The target is a DUF559 domain-containing protein from Arthrobacter, or one domain of it: MLSRDELIVMGDQIVSEHRRSFGPPRVALVPLVHLREYIDAKARSAHIRKCREALELVRVGVDSPPETLLRLMLQDDPELPEFLPNVAVCDAAGHPQVWTDLGCREFRTCLEYEGGHHLTPEQQARDHYRDLKTAELGWVQVKISKIDVARGPGCVRAKVRRGLVLAGWSRLRRSP
The binder is a 64-residue minibinder, and its starting sequence is: MNKEIKKLAKKFRKRAMKKLKKLRKRLKKAKSEKERKKIEKEALENFLDVLEVYILLEELEKEQ

A model of the two together, with the target as the first chain:
């Protein structure tokens, strides 16, 4: 069976573009509007309608498939605010200081996916600086590991809720 | 349903994702608009191939 999530992962990877920190910029293979136009031009069918609906959940700025899956886990919970890829943590003048994996501007909360890969000392220092700067600018940062994901969507969502509560989000606004 | 069909679909998806990585490497080296448009077309065709394969597999499962 065709997975909605698999279509969205593929779409995110095709349209991905961002400029993150020191690394080279990522340029989209296909602009999102061109991907939508390409699919819209196909003969109408239930399958093309399903694909079109999945493309509504595609977002620009994703770096890797795990980030898409994380975003979708959170979107499946209607009580949570939307988290978007590549949201900037800005200083008081509005200048981007840190580009996050996923972020929610409304509650100044961001998510970082930690894939468990080996980091060089240079990379570790860069990550530490990013963490410090994020906190200094008043954002709550939630780190999501492979172990969190393996435990399941409930574990991930609970961790994100905890961060949102620390940032001022309240369930009272969403449901009794 | 048929385990062989599911394994084939998974292998095809992995191959499609690997092709996207190769297209990104070509894009970094692309020096003309013509090459960029060719890469875009290949990425779109790759996406459509995946969609068509999954549609065909879904139809086969319904007939079984």
């Amino acid at each position: 069976m065709l997975s909605r999530d698999e279509l969205i992962v593929m779409g995110d990877q095709i349209v991905s573009e961002h400029r993150r920190s020191f690394g080279p910029p990522r340029v989209a293979l296909v602009p999102l509007v061109h991907l939508r136009e390409y699919i819209d031009a196909k003969a109408r069918s239930a399958h093309i309608r399903k694909c079109r609906e999945a493309l509504e959940l595609v977002r620009v700025g994703v770096d890797s498939p795990p980030e898409t899956l994380l975003r979708l886990m959170l979107q499946d919970d209607p009580e949570l605010p939307e988290f978007l890829p590549n949201v900037a943590v800005c200083d008081a003048a509005g200048h981007p200081q840190v580009w996050t994996d996923l972020g929610c501007r409304e509650f100044r909360t961001c998510l970082e996916y930690e894939g468990g890969h080996h980091l060089t000392p240079e990379q570790q220092a860069r990550d530490h600086y990013r963490d410090l700067k994020t906190a200094e600018l008043g954002w709550v940062q939630v780190k999501i590991s492979k172990i969190d994901v393996a435990r399941g969507p409930g574990c991930v969502r609970a961790k994100v809720r905890r961060g949102l509560v620390l940032a001022g989000w309240s369930r009272l606004r969403r449901s009794p | 349903m048929n385990k062989e069909i599911k394994k084939l679909a998974k292998k095809f998806r992995k191959r499609a994702m690997k092709k996207l990585k190769k297209l990104r490497k070509r894009l970094k080296k692309a020096k003309s608009e013509k090459e960029r448009k060719k890469i875009e077309k290949e990425a779109l065709e790759n996406f459509l191939d995946v969609l068509e394969v999954y549609i065909l597999l879904e139809e086969l499962e319904k007939e079984q």

The site on the target is a greasy patch with a polar rim. Target residues Leu7, Met10, Ile14, Leu35, Ile39, Cys51 and Leu55 form the patch; Glu6, His34, Lys42, Arg44, His47 and Lys50 lie around it. The binder covers it with two helices, and in the starting model its Phe47 touches all seven patch residues. Structures and binding verdicts alike are computed, and no experiment stands behind either. Each mutant is compared with the running best, which at first is the starting design.

Say whether p.Leu20Lys with p.Leu44Asn raises binding. In the running best, Leu20 packs against target Met10 and Ile14, and Leu44 against Val30, Leu35 and Tyr38.
Result: It doesn't; predicted binding falls by a large margin, and the running best stands. The model finds no dependable placement for this mutant, so its contacts can't be read. A likely reason is that a charge and a polar amide are poor replacements for two greasy side chains on a greasy surface.

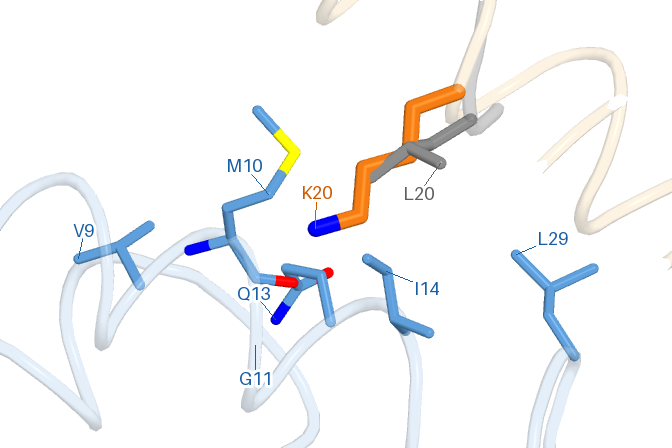
The p.Leu20Lys change, with the mutant laid onto the earlier design's pose: old side chain gray, new one orange, target residues, including Met10 and Ile14, blue. Each close-up shows one of several predicted models, with close polar atoms joined by dashes; some don't hold up in repeat predictions, and the text doesn't count them.

Does p.Leu44Met improve binding to the target? Leu44 sits on helix 2 against target Val30, Leu35 and Tyr38.
Result: Yes, predicted binding is better, and this mutant becomes the running best. Met44 keeps all three contacts and adds His34. The change is alone, so the gain belongs to it; probably the longer, flexible side chain covers more of the surface while staying greasy.

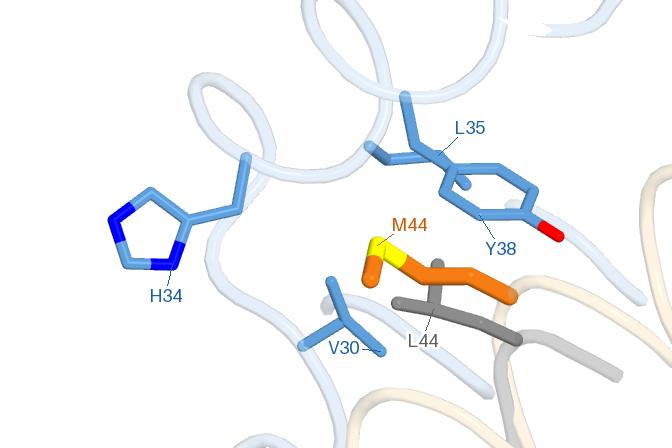
The p.Leu44Met change beside target Val30, His34, Leu35 and Tyr38.

How would you describe the impact of p.Leu27Tyr, p.Glu52Gln and p.Tyr54Trp together on binding? Leu27 packs on target Leu29. Glu52 lies along Arg44 and hydrogen-bonds to its backbone. Tyr54 touches Leu2, Ser3, Arg4 and Leu7.
Result: Negligible, most likely; the running best stays. Tyr27 and Trp54 keep the old contacts, and Gln52 adds a hydrogen bond to His47. Meanwhile Leu20, Leu23 and Ala43 each lose a contact, which may offset the gain.

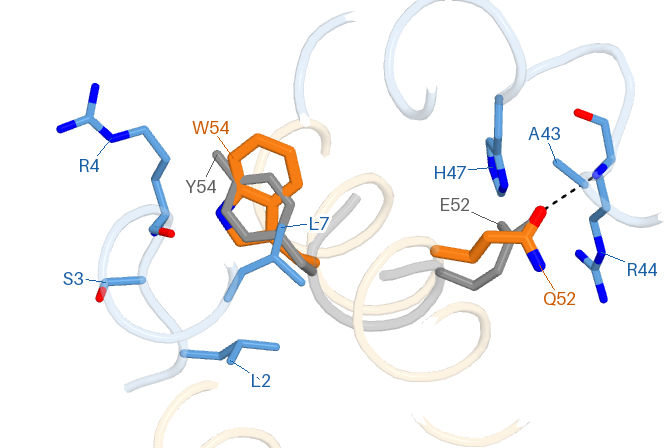
The p.Tyr54Trp and p.Glu52Gln changes, with target residues including Leu2, Arg4, Arg44 and His47.

Is binding to the target diminished in the p.Met17Ala, p.Glu40Met, p.Leu51Tyr mutant? Met17 packs on target Met10. Glu40 rests on Val30 and His34 and hydrogen-bonds to His34. Leu51 packs on Leu7 and Cys51.
Result: Yes, predicted to be strongly diminished; the running best stays. Ala17 hardly reaches Met10, and Met40 keeps only Val30. Tyr51 gains contacts with His47, Ile48 and Lys50, so a longer contact list does not guarantee a better score. Lost greasy contact at position 17 may contribute, but the three changes can't be separated.

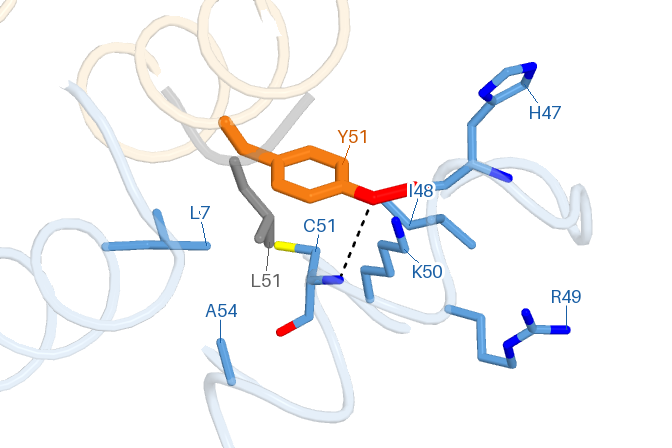
The p.Leu51Tyr change, with target residues including Leu7, His47, Lys50 and Cys51.

Say whether p.Glu40Phe raises binding. Glu40, near the start of helix 2, packs on target Val30 and His34 and hydrogen-bonds to His34.
Result: It doesn't; it lowers predicted binding by a large margin, and the running best stays. Phe40 still packs on both residues but has no hydrogen bond. Perhaps a large, wholly greasy ring is a poor fit for this partly polar edge.

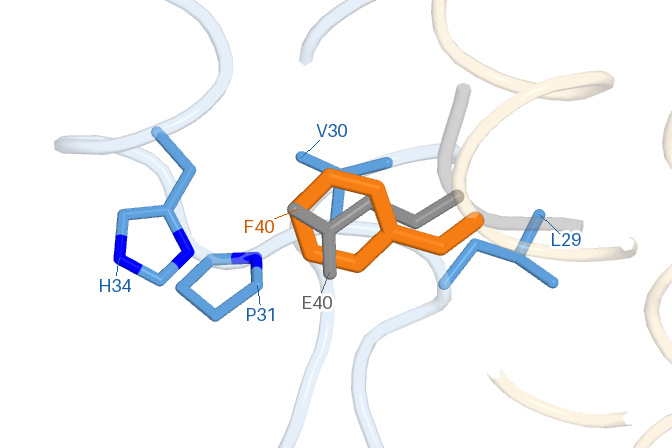
The p.Glu40Phe change beside target Leu29, Val30, Pro31 and His34.

Does p.Arg13Lys with p.Ile39Val and p.Glu40Ser improve binding to the target? Arg13 packs on target Leu2 and Glu6, with a salt bridge to Glu6. Ile39 only grazes Leu29. Glu40 has the contacts just described.
Result: No, it's roughly neutral by prediction, and the running best stays. Lys13 keeps the salt bridge, as its matching positive charge would suggest. Val39 still only grazes Leu29, and Ser40 trades its old contacts for a hydrogen bond to the backbone of Leu29.

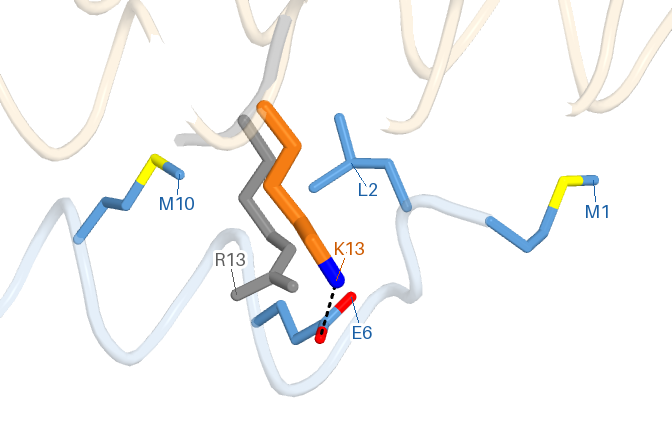
The p.Arg13Lys change beside target Met1, Leu2, Glu6 and Met10.

How would you describe the impact of p.Leu27Tyr, p.Leu51Met and p.Glu58Gln together on binding? Leu27 packs on target Leu29, Leu51 on Leu7 and Cys51, and Glu58 forms a salt bridge with Lys50.
Result: Positive, most likely; this mutant becomes the running best. Tyr27 keeps Leu29, Met51 keeps both contacts and adds Ile39, and Gln58 has no lasting contact. The extra reach of methionine is a plausible help, though the gain belongs to the trio and can't be divided.

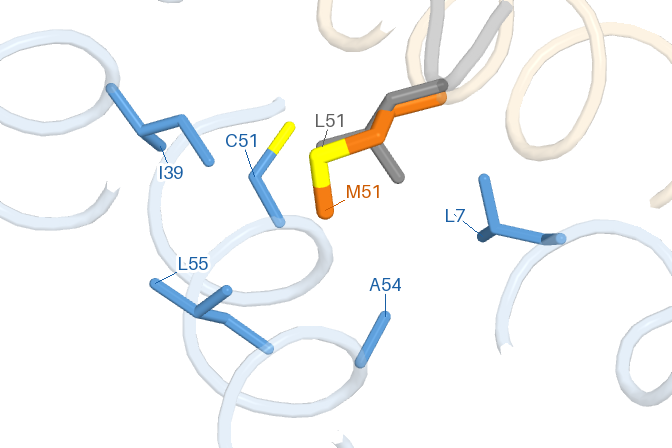
The p.Leu51Met change, with target residues including Leu7, Ile39 and Cys51.

Is binding to the target diminished in the p.Glu40Leu, p.Leu48Ile mutant? Glu40 packs on target Val30 and hydrogen-bonds to His34; Leu48 packs on Tyr38, Lys42 and Ala43.
Result: Yes, predicted to be much diminished; the running best stays. No trustworthy pose emerges, so the contacts explain nothing directly. Leu40 again puts a greasy side chain at the polar edge, a possible cause, but Ile48 may share the blame.

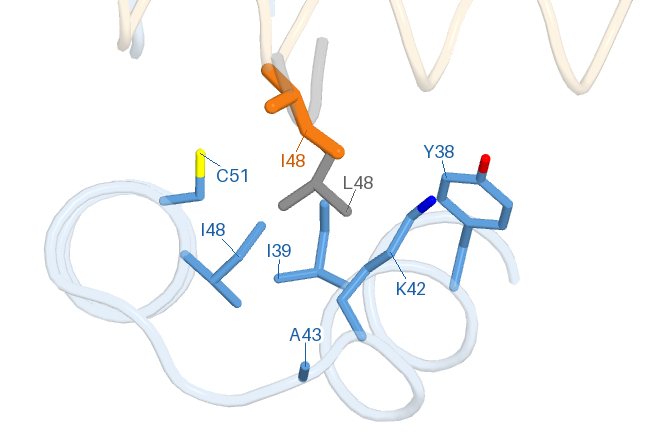
The p.Leu48Ile change, with target residues including Tyr38, Lys42 and Ala43.

Say whether p.Glu59Asp raises binding. Glu59, near the end of helix 2, forms a salt bridge with target Lys50.
Result: It doesn't; predicted binding is flat, and the running best stays. Asp59 keeps the salt bridge, which fits its having the same negative charge on a shorter side chain.

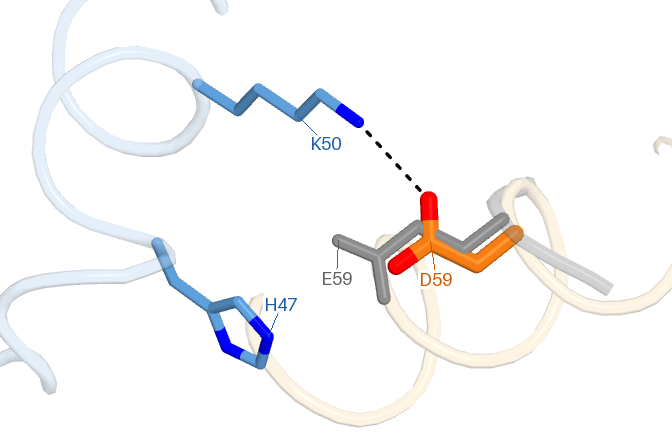
The p.Glu59Asp change beside target His47 and Lys50.

Does p.Arg13Tyr with p.Tyr54Trp improve binding to the target? Arg13 packs on target Leu2 and Glu6 and has its salt bridge to Glu6; Tyr54 touches Leu2, Ser3, Arg4 and Leu7.
Result: Yes, predicted binding is better, and this mutant becomes the running best. Tyr13 keeps both packing contacts and replaces the salt bridge with a hydrogen bond to the backbone of Glu6. Trp54 keeps its four contacts and adds Lys50 and Ala54, as a larger aromatic surface might. The two changes share the credit.

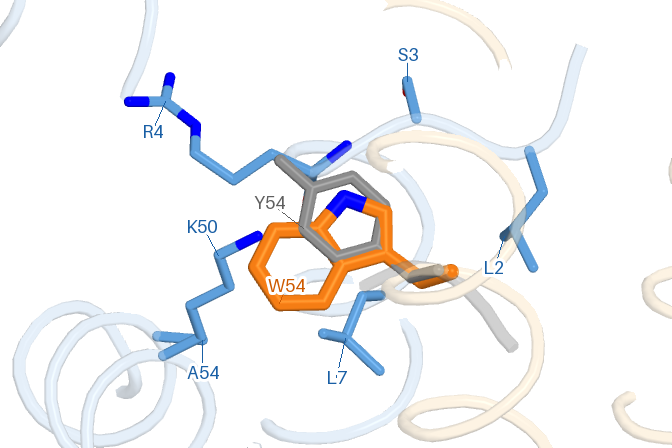
The p.Tyr54Trp change, with target residues including Leu2, Arg4, Lys50 and Ala54.

How would you describe the impact of p.Tyr13Leu, p.Met17Leu and p.Leu48Pro together on binding? Tyr13 has the contacts just given, Met17 packs on target Met10, and Leu48 packs on Tyr38, Ile39, Lys42 and Ala43.
Result: Negative, most likely, and strongly so; the running best stays. The mutant has no reliable pose to read. Proline tends to disrupt a helix, so Pro48 is a natural suspect, though unproven among three changes.

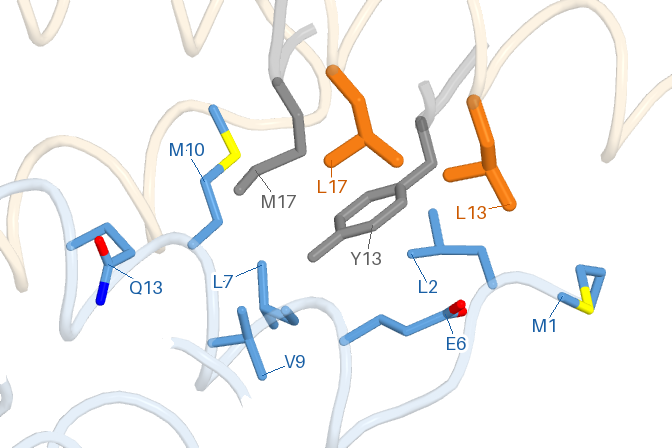
The p.Tyr13Leu and p.Met17Leu changes, with the mutant laid onto the earlier design's pose and target residues including Leu2, Glu6 and Met10.

Is binding to the target diminished in the p.Glu40Ala, p.Glu45Ala mutant? Glu40 packs on target Val30 and hydrogen-bonds to His34; Glu45 only skims Tyr38.
Result: No, it is predicted to be undiminished, but not improved either, so the running best stays. Ala40 scarcely meets Leu29 and Val30, and Ala45 still skims Tyr38. The hydrogen bond to His34 therefore seems to add little to the prediction.

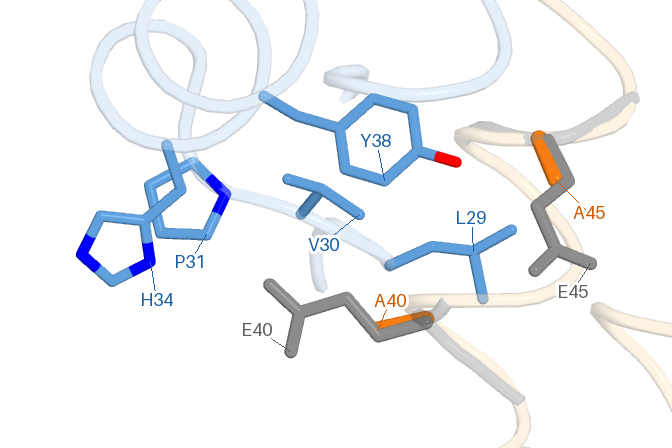
The p.Glu40Ala and p.Glu45Ala changes, with target residues including Val30, His34 and Tyr38.

Say whether p.Glu40Tyr raises binding. Glu40 has the same two contacts, Val30 and His34.
Result: It doesn't; predicted binding is flat, and the running best stays. Tyr40 packs on target Val30, Pro31 and His34 and keeps a hydrogen bond to His34. Its hydroxyl may be what makes an aromatic ring more acceptable here than in Phe40, although that change was tried on an earlier running best.

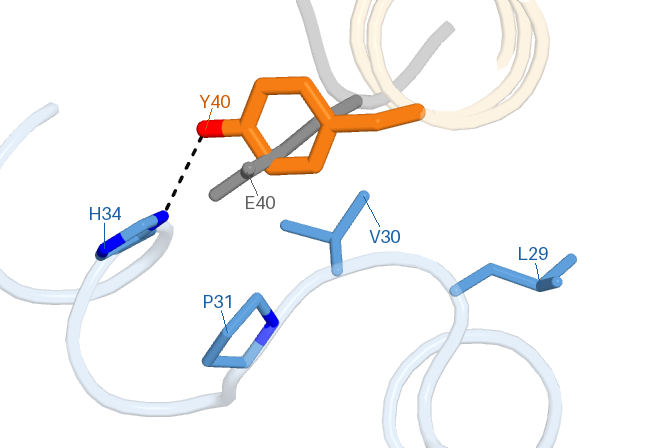
The p.Glu40Tyr change beside target Leu29, Val30, Pro31 and His34.

Does p.Lys10Phe with p.Tyr13Arg and p.Leu48Asp improve binding to the target? Lys10 packs on target Met1, Tyr13 on Leu2 and Glu6 with its backbone hydrogen bond, and Leu48 on Tyr38, Ile39, Lys42 and Ala43.
Result: No, it makes predicted binding far worse, and the running best stays. Phe10 hardly meets Met1, while Arg13 regains the salt bridge to Glu6. Asp48 gains salt bridges to Lys42 and Arg44 but loses Ala43. Placing a charge against a partly greasy surface may cost more than those bridges return, though the changes came together.

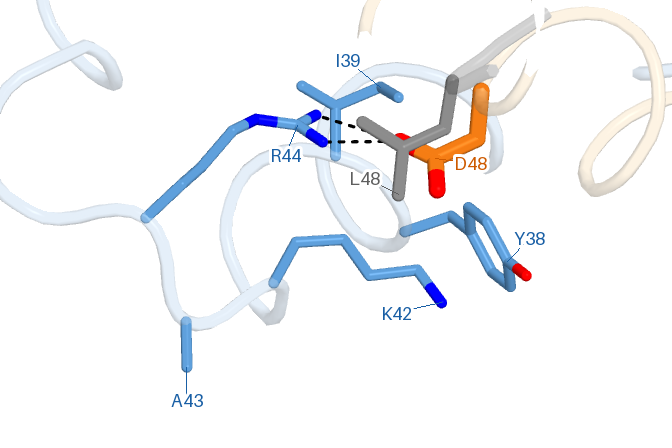
The p.Leu48Asp change, with target residues including Tyr38, Ile39, Lys42 and Arg44.

How would you describe the impact of p.Lys10Tyr, p.Glu40Arg and p.Phe47Tyr together on binding? Lys10 packs on target Met1, and Glu40 has its Val30 and His34 contacts. Phe47 fills the patch against Leu7, Met10, Gly11, Ile14, Leu35 and Leu55.
Result: Negligible, most likely; the running best stays. Tyr10 keeps Met1, and Arg40 keeps Val30 but not the hydrogen bond. Tyr47 keeps all six contacts and adds a hydrogen bond to the backbone of Leu7, perhaps balancing the cost of burying a hydroxyl.

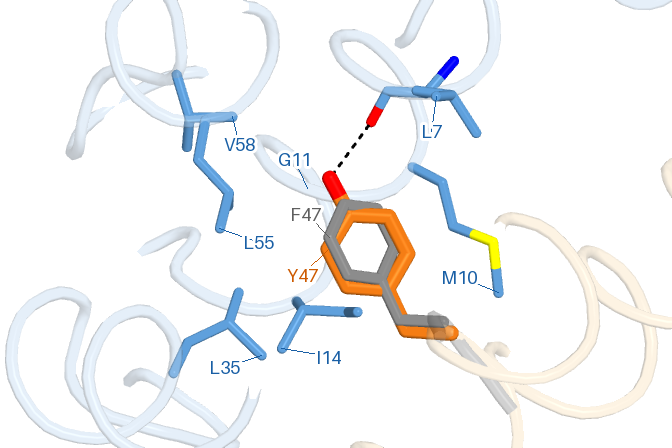
The p.Phe47Tyr change, with target residues including Leu7, Met10, Ile14 and Leu35.

Is binding to the target diminished in the p.Glu52Pro mutant? Glu52, in the middle of helix 2, hydrogen-bonds to target His47.
Result: Yes, predicted to be greatly diminished; the running best stays. Pro52 makes no lasting contact, and Ala43, Leu48 and Val50 each lose one. Proline's usual disruption of helices is the likely reason, since the change is alone.

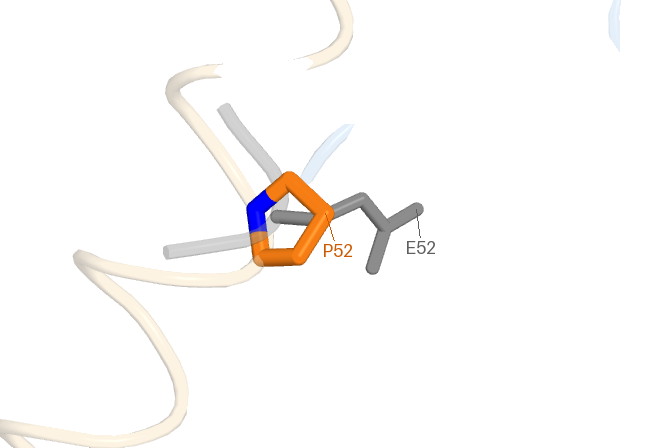
The p.Glu52Pro change, with the old binder laid onto the new pose; no target residue is close enough to be drawn.

Say whether p.Asn46Ser raises binding. Asn46 packs on target Met10.
Result: It doesn't; predicted binding is flat, and the running best stays. The smaller Ser46 scarcely reaches Met10, while Lys10 gains a salt bridge with Glu6, which may make up for it.

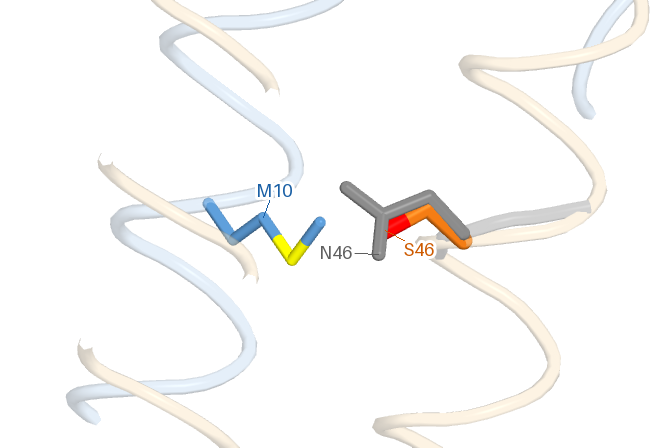
The p.Asn46Ser change beside target Met10.

The overall best is therefore the p.Arg13Tyr, p.Tyr54Trp mutant, which also carries Tyr27, Met44, Met51 and Gln58. It is predicted to bind far better than the starting design, and its sequence is: MNKEIKKLAKKFYKRAMKKLKKLRKRYKKAKSEKERKKIEKEAMENFLDVMEVWILLQELEKEQ

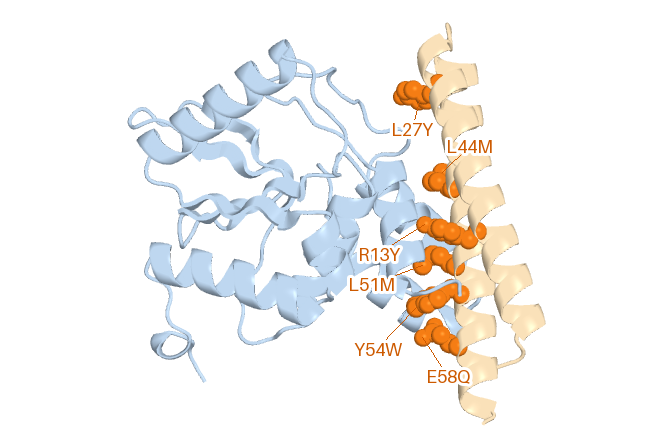
The whole final complex, target pale blue and binder pale orange, with the side chains that differ from the start as orange spheres.

What does this target want from a binder? The predictions favor greasy side chains over the central patch: Phe47 in the middle, with Met44 and Met51 beside it. Met44 has the clearest support, having been tested alone; Met51 arrived in a group. Tyrosine is tolerated at 47, but in a mixed mutant. Leu20, Met17 and Leu48 are best left greasy, and every replacement tried there came in a mutant that fell far, always with other changes.

At the edge near Leu2 and Glu6, the predictions favor Tyr13 and Trp54 as a pair, aromatic side chains that can pack, with Tyr13 also hydrogen-bonding. Position 40, near Val30 and His34, accepts glutamate, tyrosine and, in mixed mutants, serine, alanine or arginine. Avoid large, wholly greasy side chains there: phenylalanine fails alone, and leucine and methionine fail in company. Near Lys50, either acid serves at position 59. Above all, keep proline out of the middle of helix 2: it fails alone at 52, and also at 48 alongside other changes.